# Tuning a nanobody against an LprI-like domain

The target is a lysozyme inhibitor LprI-like N-terminal domain-containing protein from Pseudomonadota, possibly just one domain of it: MWALNFNKMNIRFITLFAGVLLCVTANAQTQADLNDDACATYQAADKKLNAVYQQVLKQHQDDVNFTAKLRKAQRAWLAFRDTELEAIYPAANKQVEYGSVYSMCNCLEQTALINQRIEQLSGWLDAEEGDVCQGSR

The starting binder is a 119-residue nanobody (VHH): EVKLVESGGGLVQPGGSLRLSCAASGFKFSISTMGWYRQTPGKQRDLVADIFLDVVINYGDSVKGRFTISRDNTKNTVYLQMNSLKPEDTAVYYCARKINRGYGSDYYWGQGTQVTVSS

Backbone model:
Amino acid sequence: MWALNFNKMNIRFITLFAGVLLCVTANAQTQADLNDDACATYQAADKKLNAVYQQVLKQHQDDVNFTAKLRKAQRAWLAFRDTELEAIYPAANKQVEYGSVYSMCNCLEQTALINQRIEQLSGWLDAEEGDVCQGSR
Amino acid sequence: EVKLVESGGGLVQPGGSLRLSCAASGFKFSISTMGWYRQTPGKQRDLVADIFLDVVINYGDSVKGRFTISRDNTKNTVYLQMNSLKPEDTAVYYCARKINRGYGSDYYWGQGTQVTVSS
Repeated sequence: MWALNFNKMNIRFITLFAGVLLCVTANAQTQADLNDDACATYQAADKKLNAVYQQVLKQHQDDVNFTAKLRKAQRAWLAFRDTELEAIYPAANKQVEYGSVYSMCNCLEQTALINQRIEQLSGWLDAEEGDVCQGSR
Repeated sequence: EVKLVESGGGLVQPGGSLRLSCAASGFKFSISTMGWYRQTPGKQRDLVADIFLDVVINYGDSVKGRFTISRDNTKNTVYLQMNSLKPEDTAVYYCARKINRGYGSDYYWGQGTQVTVSS
């Protein structure tokens, strides 16, 4: 949904002064454009997830028991992400079954899962003392 | 102590724009989850947007495409750019620091700033 709104600079087509035609054509996006935008967003989100994950490992590096268990949890999460996407798009031939929107939709779904995981990991970076359920966070 | 101070609210005509700011202190801002929420009388606070690091986590459905959350870690400030304002955007807007625990979240709230959109 968010990725479908990559027309940031062309929303200004209302600025039709002095017979400047509404550049309504500046509002048209191809499916290929939408696919590229969604997947660029996914790639950026994936890079940020890896950075957040490494930051947690670094900040907790003296707790080798925790960092070993977090690495295991992250591997399990990656496996979950992959199998969740396969459950959402189970067809063997994605292009035949889902068409040209598949790339965009897959990247949007991956971005959503990644952003949720980033938020989960934030608990190990920004925690408050006094929480009886805090654990290693 | 956590301190959040909102500013930038006011009266604006439909279709107008406002930019809210929230100055933060008392915690490590750069690694925090910050958000904007809004509340009308008699209703619960609704999520408008939240951001962790430079990642926008959520936008409320009614504000997607019109509002943009951002942050400046050198100024310990989170912003909400509100464009194409509508009467239904009228509310008290609250800055929040969100502590995410998986099983739930805790919040530190600012005092709020009134935004009124009316002709």

The site on the target has a helical part, where hydrophobic V52, I118 and L125 lie among K48, Q55, Q59, E119, S122 and G123. Its loop part holds acidic D126, E128 and D131, along with A127, C133 and R137.

Every effect on binding described here comes from a calculation on a modelled structure, and none is measured. Numbering is sequential along each chain, with no antibody scheme. From here on, residues belong to the binder unless marked as the target's.

## 1. F52S and R97Y

The first design replaces F52 in CDR2 with a small polar serine and R97 in CDR3 with a neutral tyrosine. The starting nanobody cannot be placed reliably on the target, so its contacts are unknown.

Predicted affinity is lower, and the start remains the running best. The variant's placement is also uncertain, and neither substitution can be blamed individually.

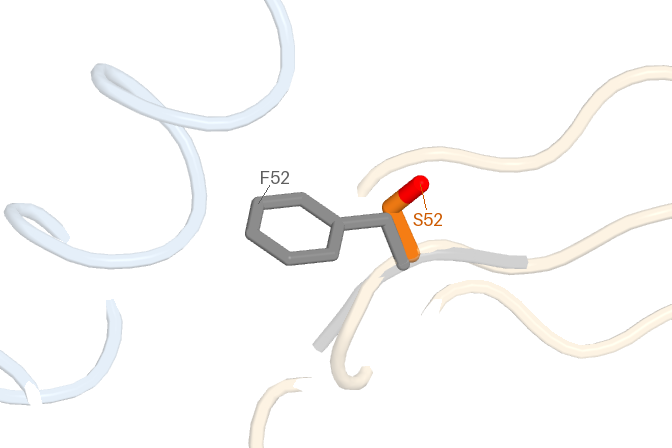
F52S, with the old binder laid onto the new pose and no target residue near enough to draw; close-ups show old side chains in gray, new ones in orange and target residues in blue. Dashes in these pictures mark polar contacts in a single prediction; the text follows the consensus of the predictions, so the two can differ.

## 2. F52T and R101Y

Here F52 becomes threonine, while R101 in CDR3 trades its charge for an aromatic ring. Neither old residue has assignable partners.

The calculation disfavors the pair. Losing a positive charge could hurt at an acidic site, but there is no dependable geometry to support that inference.

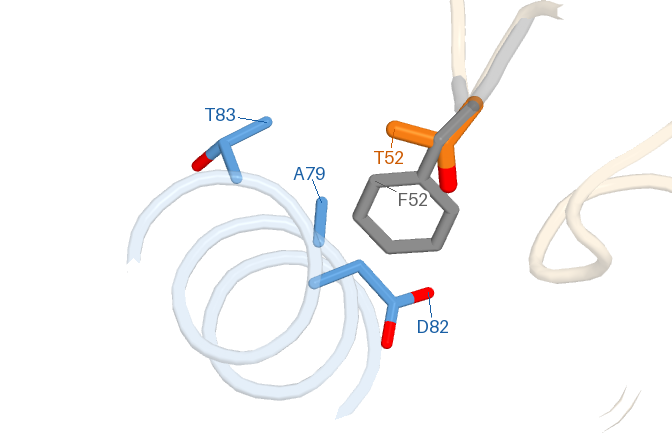
F52T, with the old binder laid onto the new pose, near target A79, D82 and T83.

## 3. V56Y

V56 in CDR2, whose contacts are likewise unknown, grows from a compact valine into a tyrosine.

This is expected to reduce affinity. The ring may be too bulky, though the binding mode is too uncertain to tell.

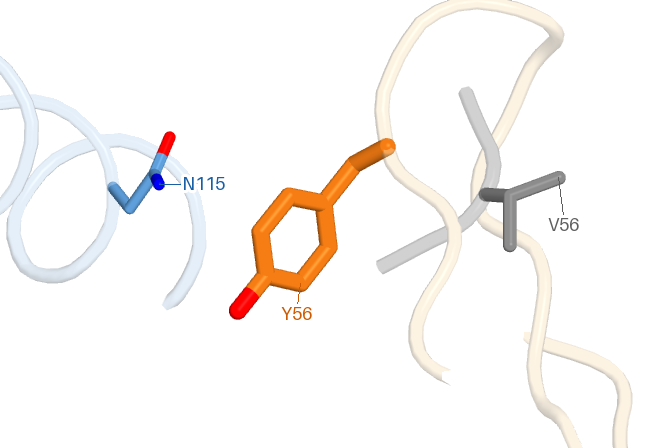
V56Y beside target N115, with the old binder laid onto the new pose.

## 4. Y103W

In CDR3, Y103 gives way to the larger tryptophan and loses its hydroxyl. What it touches in the start is unresolved.

Predicted affinity falls. The variant has no well-defined placement either, so contacts cannot explain the result.

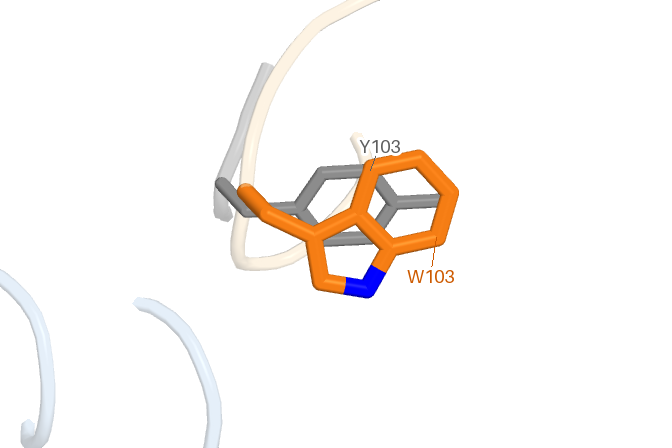
Y103W, with the old binder laid onto the new pose and no target residue within drawing distance.

## 5. I99R and R101G

These CDR3 substitutions effectively move an arginine two places earlier, remove an isoleucine and introduce a flexible glycine. The old contacts are again unknown.

The design is disfavored, leaving the start as the running best. Net charge is unchanged, so charge position, lost hydrophobic surface or a looser loop might be responsible.

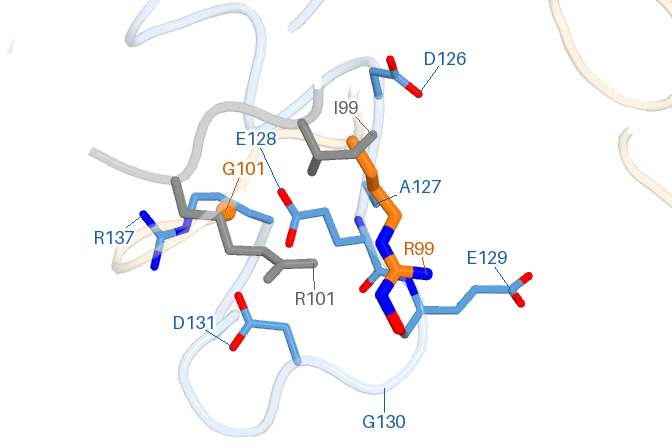
I99R and R101G with target residues D126 through D131 and R137.

## 6. F52L

F52, still without defined partners, now changes alone to leucine, which is hydrophobic but smaller.

The substitution is expected to enhance affinity, and this design becomes the running best. The nanobody now has a credible placement, with L52 just grazing target V52, I118, S122 and L125. Such light contact suggests that leucine helps by fitting where phenylalanine is too large, letting CDR2 settle against the helices.

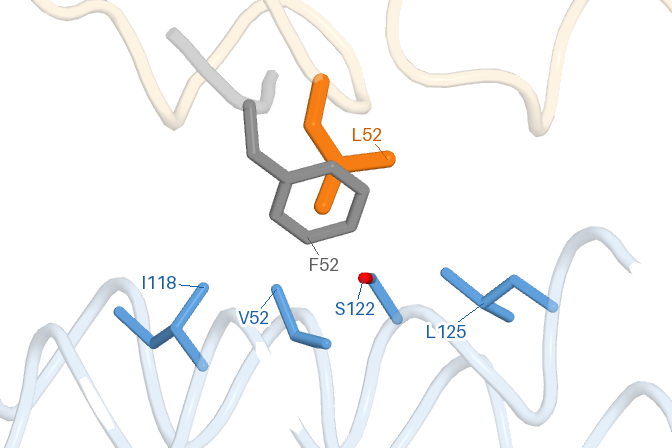
F52L with target V52, I118, S122 and L125.

## 7. N100R

With F52L carried forward, N100 in CDR3 becomes arginine. The asparagine rests against target E119 and hydrogen-bonds to target S122.

Predicted affinity is lower, so N100 stays. The arginine makes a salt bridge and a backbone hydrogen bond with target E119, and I31 gains contact with target Q59. However, the bond to target S122 disappears, and Y103 loses its hydrogen bond to target D131 and its contact with target C133. The longer side chain probably shifts CDR3 at a cost the salt bridge cannot repay.

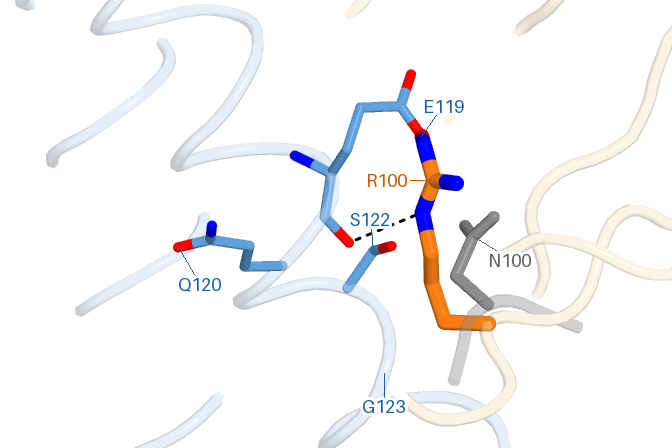
N100R with target E119, Q120, S122 and G123.

## 8. S32A and T33I

Two CDR1 residues exchange their hydroxyls for nonpolar side chains. Beforehand, both brush target D126, and T33 also skims target S122.

Predicted affinity is essentially unchanged, and the pair is not kept. I33 sits more firmly against target S122, A32 stays in marginal contact with target D126, and N100 gains a hydrogen bond to the backbone of target E119. These extra contacts bring no evident net benefit.

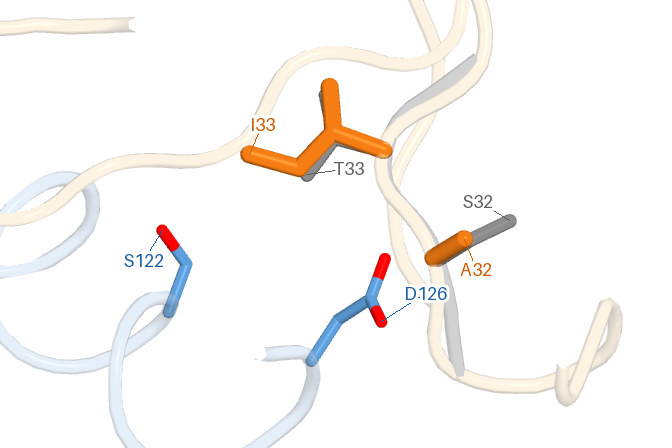
S32A and T33I with target S122 and D126.

## 9. V55W

V55 in CDR2, which only just reaches target K48 and A51, is replaced by tryptophan.

The calculation disfavors this, and the nanobody can no longer be placed with confidence. The large ring plausibly crowds the helix, since light contact need not mean there is room to spare.

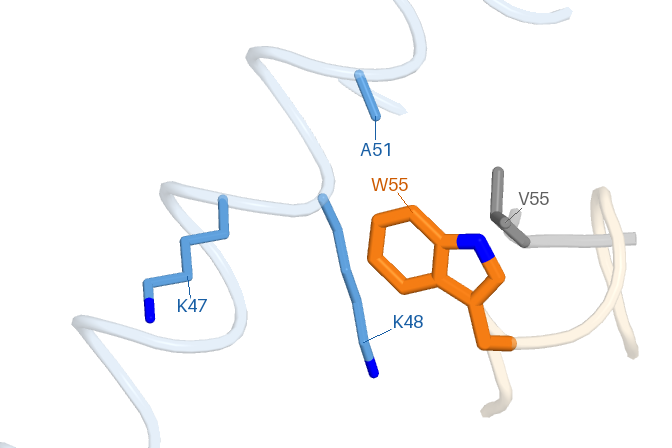
V55W with target K47, K48 and A51.

## 10. L53N

L53 in CDR2 nestles against target V52, Q55 and L125. Its replacement, asparagine, is similar in size but polar.

Predicted affinity is far lower, and the binding mode becomes uncertain. L53 probably serves as a hydrophobic anchor. An amide would have to shed water to sit there, with no hydrogen bonds on offer from the valine and leucine side chains.

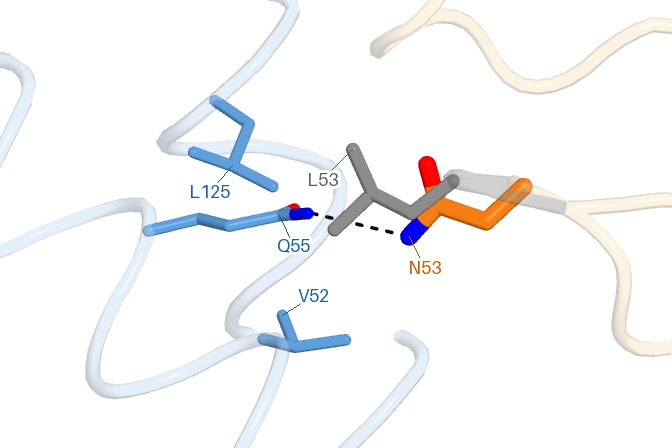
L53N with target V52, Q55 and L125.

## 11. Y108H

Y108 in CDR3 lies against target E128 and hydrogen-bonds to it. This design substitutes the smaller histidine.

The calculation has no real preference, and Y108 is retained. Histidine keeps the hydrogen bond while losing the packing, which suggests the polar contact matters more here than ring size.

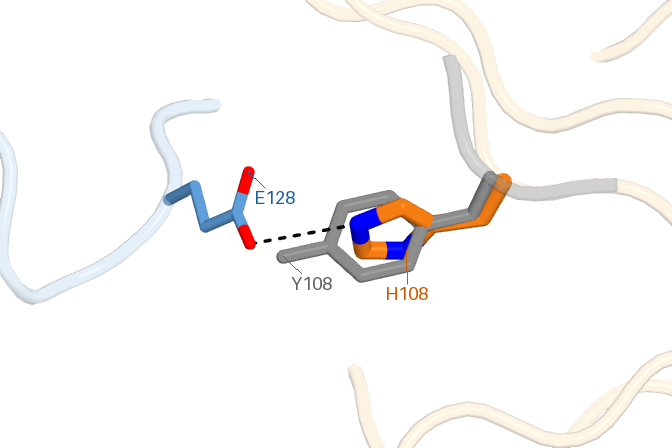
Y108H with target E128.

## 12. L52N and K98R

L52, in light contact with target V52, I118, S122 and L125, becomes asparagine. K98 in CDR3, which forms a salt bridge with target E119, becomes arginine.

Together they are expected to reduce affinity sharply, and no reliable placement remains. Asparagine may suit the mostly hydrophobic patch poorly, or the bulkier arginine may upset the salt bridge. The two effects cannot be separated.

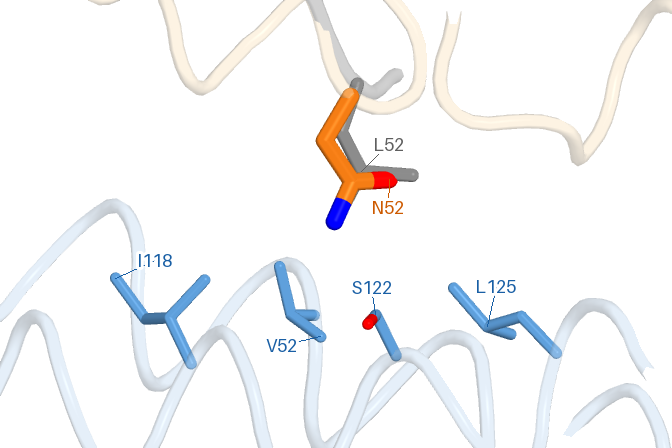
L52N, with the variant laid onto the earlier design's pose, near target V52, I118, S122 and L125.

## 13. I31T

I31 in CDR1 leans on target L125 and D126. Threonine keeps its branched shape but is smaller and carries a hydroxyl.

Predicted affinity is higher, so I31T joins F52L in the running best. T31 hydrogen-bonds to the backbone of target L125, and S32 makes closer contact with target D126. A small polar residue likely suits this spot because backbone groups become available where a helix ends.

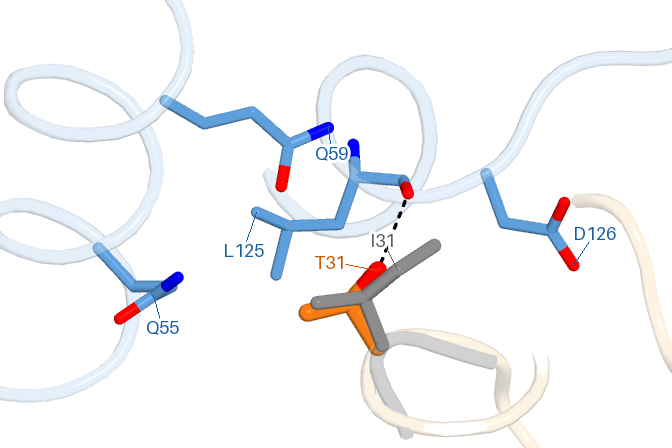
I31T with target Q55, Q59, L125 and D126.

## 14. L53Y and R97Y

Tyrosine replaces both L53, which sits against target V52, Q55 and L125, and R97, which forms a salt bridge with target D126.

The design is strongly disfavored by the calculation and loses its defined placement. Tyrosine cannot reproduce the salt bridge and may be too large at position 53. Either substitution, or both, could account for the drop.

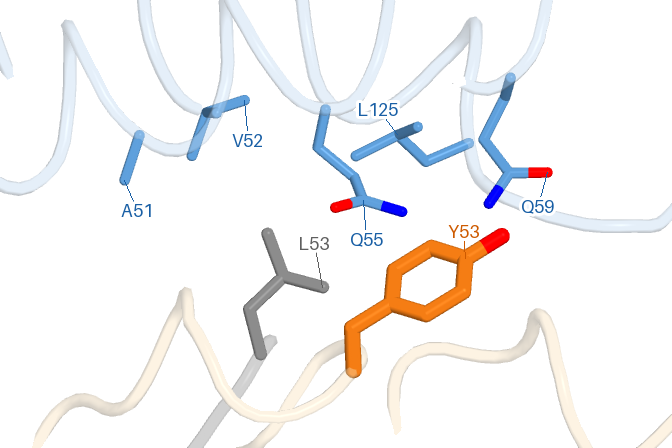
L53Y with target A51, V52, Q55, Q59 and L125.

## 15. K28N and D106I

K28 in CDR1, in glancing contact with target Q59, becomes asparagine. D106 in CDR3, whose negative charge lies close to that of target E128, becomes isoleucine.

The pair is expected to enhance affinity and is kept. N28 still grazes target Q59, and I106 lightly touches target E128. New hydrogen bonds run from S32 to target D126, from R97 to the backbone of target A127, and from R101 to the backbone of target G123. Relief of charge repulsion is a plausible reason, although neither substitution is tested alone.

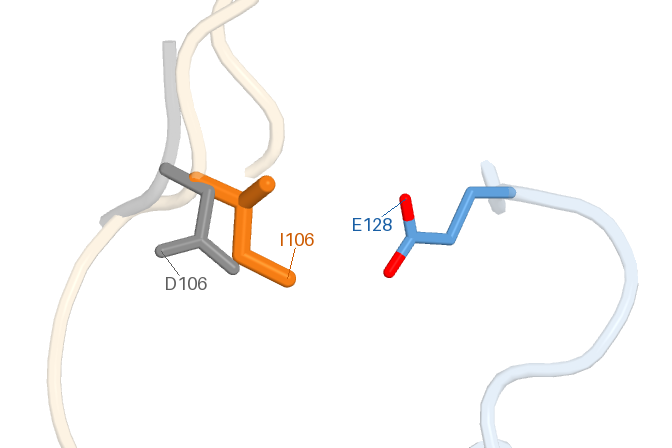
D106I with target E128.

## What this target wants from a binder

The best design overall carries K28N, I31T, F52L and D106I: EVKLVESGGGLVQPGGSLRLSCAASGFNFSTSTMGWYRQTPGKQRDLVADILLDVVINYGDSVKGRFTISRDNTKNTVYLQMNSLKPEDTAVYYCARKINRGYGSIYYWGQGTQVTVSS

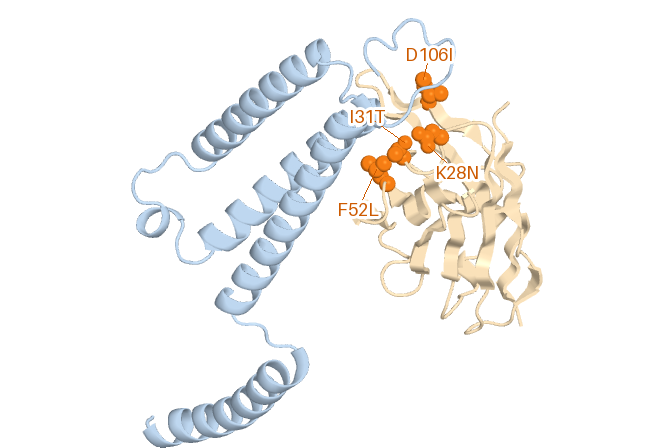
The whole final complex, with the target in pale blue, the binder in pale orange and the side chains that differ from the start as orange spheres.

Its predicted affinity is far higher than the start's, though the modelled interface is only moderately confident.

Against the helices, the predictions favor modestly sized aliphatic residues in CDR2. L53 covers target V52, Q55 and L125, V56 meets target I118, and L52 fits lightly alongside. In CDR1 they favor threonine at position 31, bonded to the backbone of target L125. Neighboring S32 bonds to target D126, although positions 32 and 33 appear tolerant.

CDR3 supplies the charge complementarity in the model: R97, K98 and R101 pair with target D126, E119 and D131, respectively, though R101 also lies against positively charged target R137. I99 rests along target D126 to E128, and N100 bonds to target S122. Tyrosine or histidine at position 108 can bond to target E128.

The predictions argue against large aromatics at positions 52, 55 and 56, a polar residue at 53, tryptophan at 103 and arginine at 100. Less directly, because the evidence comes from paired substitutions, they favor keeping R97 and R101 and avoiding an acidic residue at 106.